A leucine in a loop of the target, an FHA domain-containing protein from Frankia, is the landmark of this site, meeting aromatic side chains from both the framework and CDR3 of the starting nanobody. The rest of the site consists largely of serine-rich loops, with a few strand residues. All structures and binding outcomes here are computed, and none has been tested by experiment.

Target sequence: MRTRSWAAEVAPDRAYFDRGDDGSAVFPANAASRLIPLTGARSLIGRRSRSLSISPRIDLSLDPEDTGVSRSHAVLDHPPGGPLTVTDLGSSNGTRLGDDLKLLVKGVAVELADGDRLYLGSWTRITFHAR

Starting nanobody: QVQLVESGGGVVQAGGSLRLSCAASGSISGYNMLAWYRQAPGNVRRLVAAIYTAAGLINYEDSVRGRFTISRDNAENTVSLQMNSLKPEDTAIYYCNVFKNGGSGGDDESSWGQGTQVTVSS

Numbering is sequential along each chain and follows no antibody scheme. The landmark is target Leu52, met by binder Tyr37 and Phe99. Binder Tyr52 rests against target Leu89, binder Asn101 and Gly102 hydrogen-bond to the serine-rich loops, and binder Asp108 pairs with target Arg71. Each step mutates the current lead, the best design so far.

## Step 1: L57Q

The CDR2 mutation L57Q is predicted to weaken binding. Binder Leu57 only grazes target Arg42, Val75, Asp77 and Leu89. With glutamine, the nanobody adopts a different pose, and the new residue hydrogen-bonds to target Arg96 and the Leu101 backbone. These bonds come at the expense of the original arrangement, and the starting design remains the current lead.

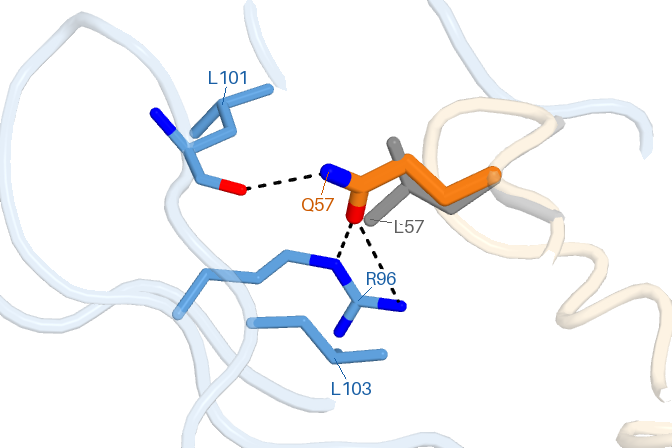
L57Q near target Arg96, Leu101 and Leu103, with the old binder laid onto the new pose (old side chain gray, new orange, target residues blue). Only one of the repeated predictions is pictured each time, with dashes for its possible hydrogen bonds; the discussion ignores those that don't recur across predictions.

## Step 2: G30N+I58D

With G30N+I58D, predicted affinity is higher. Binder position 30, in CDR1, has no steady target contact before or after. Position 58, in CDR2, keeps its hydrogen bond to target Arg42, made through the binder backbone. An aspartate might complement the arginine's charge, but no salt bridge appears, and the contacts do not explain the gain. Both mutations are carried forward, their separate contributions unknown.

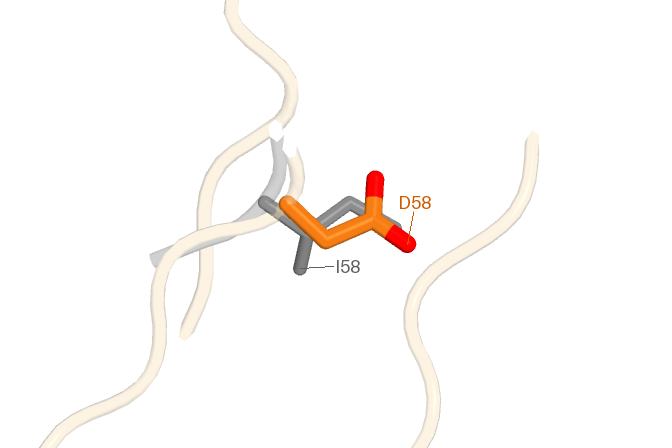
I58D, with no target residue close enough to draw.

## Step 3: N59G+G102V

Predicted binding is much weaker with N59G+G102V. The pose changes, and binder position 59 trades a glancing contact with target Arg42 for one with Gly107. The backbone hydrogen bond from binder Gly102 to target Ser92 disappears, leaving the valine brushing target Ser55. A branched side chain may distort this part of CDR3, although either mutation could be responsible.

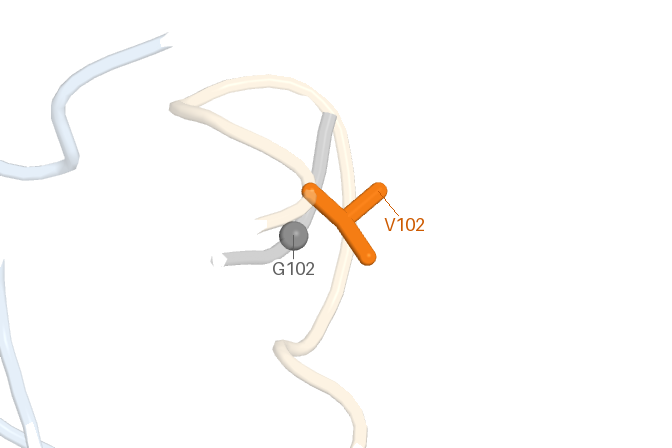
G102V, with the old binder laid onto the new pose and no target residue near enough to draw.

## Step 4: Y52R+N59S

The CDR2 pair Y52R+N59S is predicted to weaken binding greatly. In the current lead, Tyr52 lies against target Leu89, while Asn59 skims target Arg42. The variant cannot be placed reliably, so its contacts are unknown. Replacing an aromatic ring with a charged group beside a leucine is a plausible cause, though N59S may contribute.

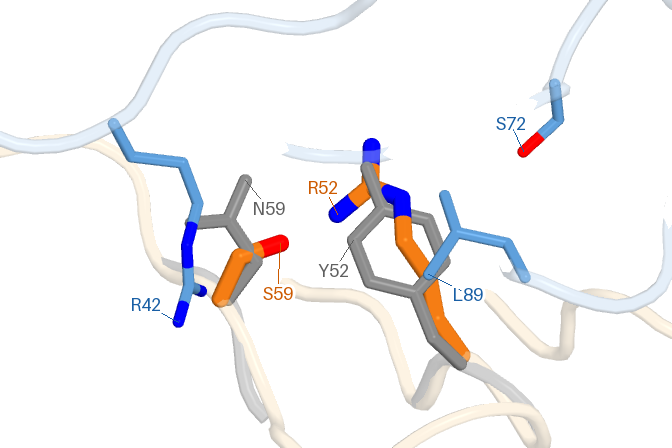
Y52R+N59S laid onto the earlier pose, with target Arg42, Ser72 and Leu89.

## Step 5: N97F+D108E

For N97F+D108E, both in CDR3, predicted affinity is far lower. The contacts do not show why. Binder Phe97 packs against target Leu52, which the asparagine hardly reached, binder Glu108 preserves the salt bridge to target Arg71, and binder Ala54 gains contact with target Leu89. Either larger side chain might introduce strain that outweighs the added packing.

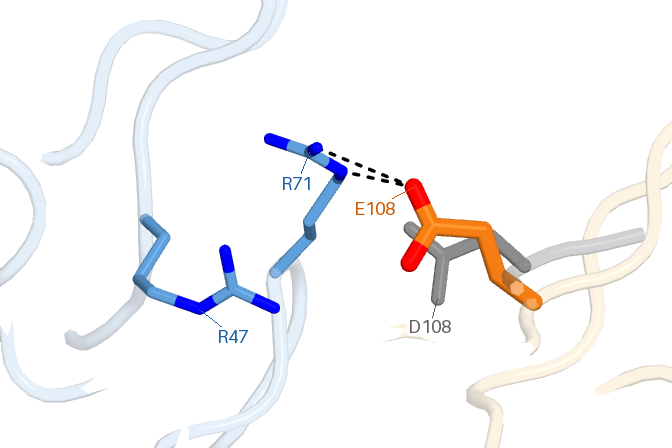
D108E with target Arg47 and Arg71.

## Step 6: Y52R+S110A

Predicted binding is far weaker with Y52R+S110A. Binder Ser110 has only marginal contact with target Leu52, whereas binder Tyr52 packs against target Leu89, and the variant again has no dependable pose. Y52R is shared with step 4, making it the likelier cause, although it is never tested alone.

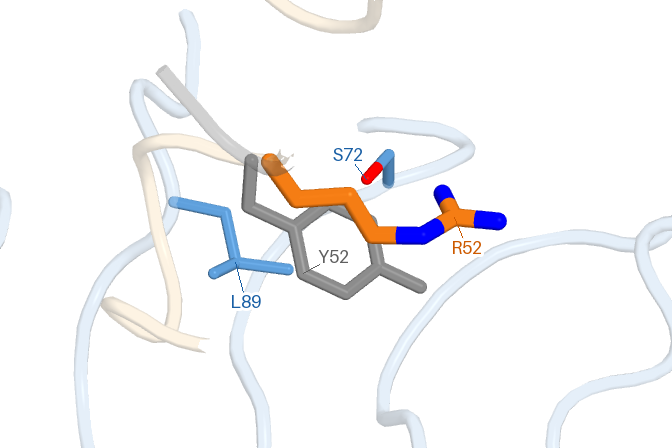
Y52R laid onto the earlier pose, with target Ser72 and Leu89.

## Step 7: S104P

S104P leaves predicted affinity essentially unchanged. Binder Ser104, in CDR3, lightly touches target Asn93, and proline brushes both Ser92 and Asn93. The loop appears to tolerate a constrained backbone here without benefiting, so the mutation is not kept.

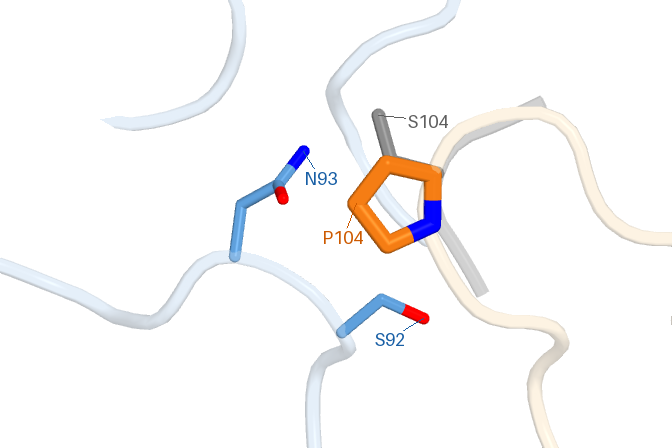
S104P with target Ser92 and Asn93.

## Step 8: S104Q

With S104Q, predicted binding is about the same. Glutamine gives up the faint contact with target Asn93 and finds no steady replacement. Together with step 7, this suggests that the side chain contributes little. Serine stays.

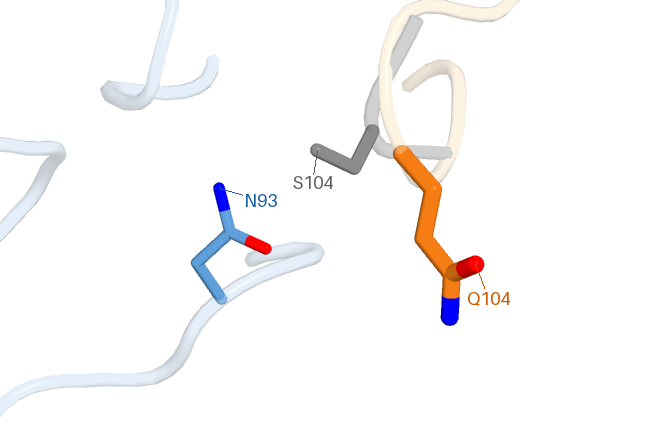
S104Q with target Asn93.

## Step 9: S110T

The CDR3 mutation S110T is predicted to strengthen binding. Serine and threonine both only graze target Leu52, so no new contact accounts for the gain. Threonine retains the hydroxyl and favors extended backbone conformations, which may steady this end of the loop. It joins the current lead.

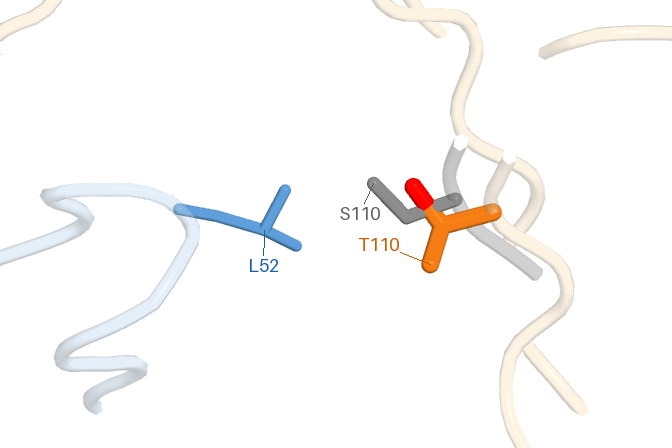
S110T with target Leu52.

## Step 10: G103P

Predicted affinity is higher with G103P. This CDR3 position makes the same slight contact with target Ser92 before and after. The benefit may be conformational: proline restricts a backbone that glycine leaves flexible, and could hold the loop near its bound shape. The mutation is carried forward.

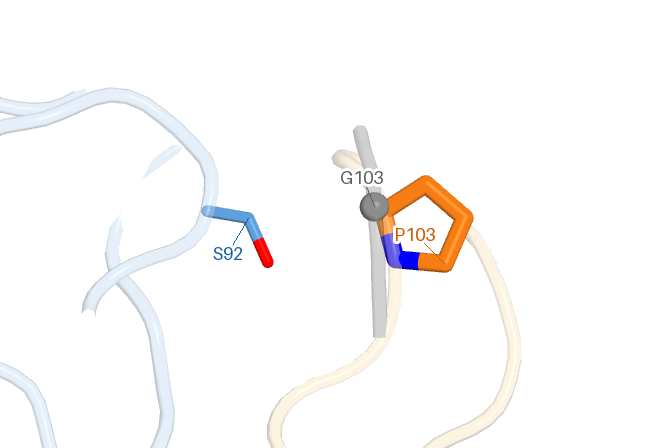
G103P with target Ser92.

## Step 11: N32L

N32L, in CDR1, is predicted to weaken binding sharply. Binder Asn32 hydrogen-bonds to the backbone of target Gly90. Leucine packs against target Leu89 and Gly90, but its side chain cannot supply that bond. Binder Leu57 also loses its packing with target Arg42, as does binder Trp112 with target Leu52. The polar contact may therefore help position the wider interface.

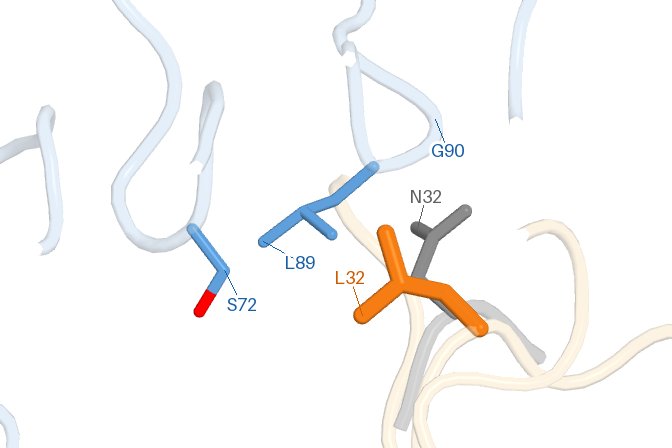
N32L with target Ser72, Leu89 and Gly90.

## Step 12: N101D

With N101D, predicted binding is much weaker. Binder Asn101, in CDR3, sits against target Ser70 and Ser72 and hydrogen-bonds to the backbones of Ser72 and Gly90. Aspartate keeps the Ser70 contact but bonds to the target's Arg71 backbone instead. Binder Leu57 and Asp58 lose their hold on target Arg42, while binder Ala55 and Phe99 gain packing with target Leu89 and Arg71, respectively. Aspartate matches asparagine in size, so its charge or missing hydrogen-bond donor is the probable cause.

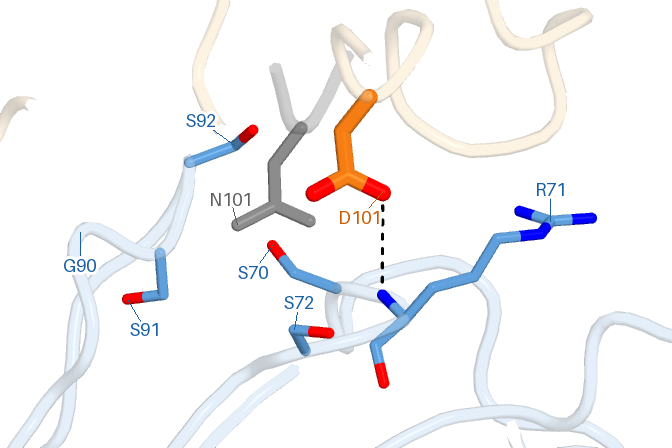
N101D with target Ser70 to Ser72 and Gly90 to Ser92.

## Step 13: G102P

Predicted affinity is lower with G102P. The backbone hydrogen bond to target Ser92 survives, but packing shifts elsewhere: binder Ala54 and Phe99 pick up target Leu89 and Arg71, respectively, while binder Leu57 loses target Arg42. Unlike its neighbor at 103, this binder position may need the small size or backbone freedom of glycine, consistent with step 3.

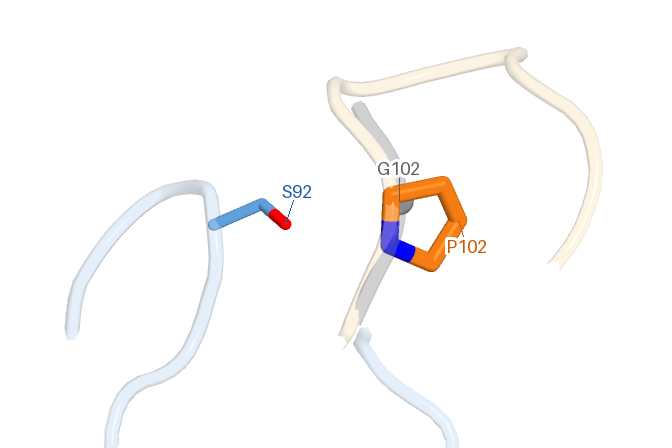
G102P with target Ser92.

## Step 14: P103Y

P103Y is predicted to weaken binding. Despite its size, tyrosine only skims target Ser92, as proline does. Glycine, proline and tyrosine thus make similar contacts, yet proline fares best, supporting the inference that backbone restraint matters here.

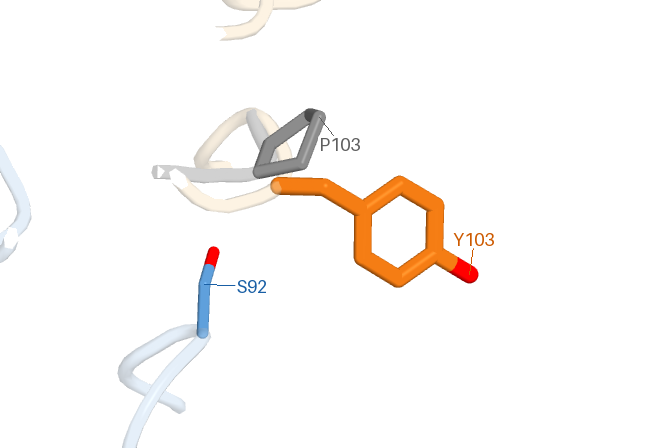
P103Y with target Ser92.

## Step 15: N101Q

Predicted binding is weaker with N101Q. Glutamine retains the asparagine's contacts with target Ser70, Ser72 and Gly90 and adds a hydrogen bond to the Arg71 backbone. Binder Ala55 gains packing with target Gly107, but binder Ala54 and Leu57 lose theirs with target Lys106 and Arg42, respectively. Keeping the amide costs less than introducing aspartate, although the extra length may displace CDR2.

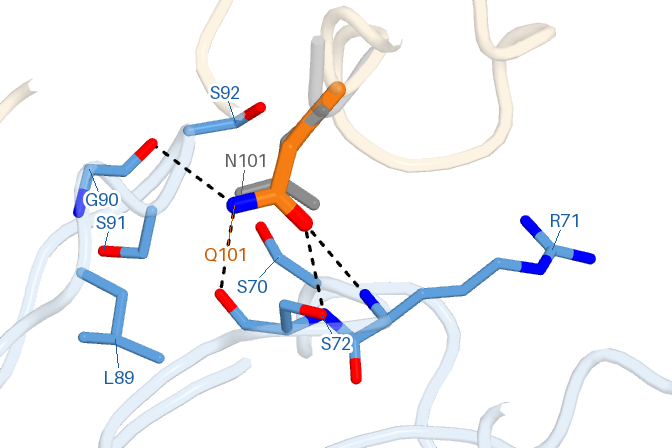
N101Q with target Ser70 to Ser72 and Leu89 to Ser92.

## The resulting design

The best design carries G30N+I58D+G103P+S110T. Its predicted binding is far stronger than that of the starting nanobody, and its interface is modelled with confidence.

Final sequence: QVQLVESGGGVVQAGGSLRLSCAASGSISNYNMLAWYRQAPGNVRRLVAAIYTAAGLDNYEDSVRGRFTISRDNAENTVSLQMNSLKPEDTAIYYCNVFKNGPSGGDDETSWGQGTQVTVSS

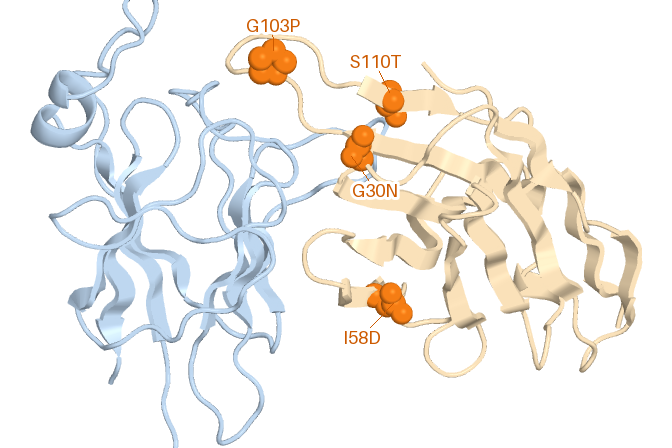
The final complex, with the target pale blue, the binder pale orange and side chains that differ from the start as orange spheres.

Against this target, the predictions favor short, neutral hydrogen-bonding side chains facing the loop backbones: binder Asn32 at target Gly90, and binder Asn101 at target Ser72 and Gly90. In the adjoining stretch of CDR3, they favor glycine at 102 and proline at 103. Position 104 tolerates both replacements tried, and threonine is preferred to serine at 110.

Aromatic side chains cover the target's leucines, with binder Tyr37, Phe99 and Trp112 on target Leu52 and binder Tyr52 on target Leu89. Binder Asp108 forms a salt bridge with target Arg71, while binder Leu57 and the Asp58 backbone engage target Arg42. Binder Ala54 against target Lys106 and a backbone hydrogen bond between binder Gly105 and target Thr67 complete the modelled interface.

In the binder, the predictions disfavor leucine at 32, glutamine at 57, proline at 102, and an acidic or longer side chain at 101. Arginine at 52, valine at 102 and larger residues at 97 and 108 are also suspect, though tested only in pairs. Overall, the predictions favor preserving the hydrogen bonds to the target's backbone over adding bulk to gain contacts.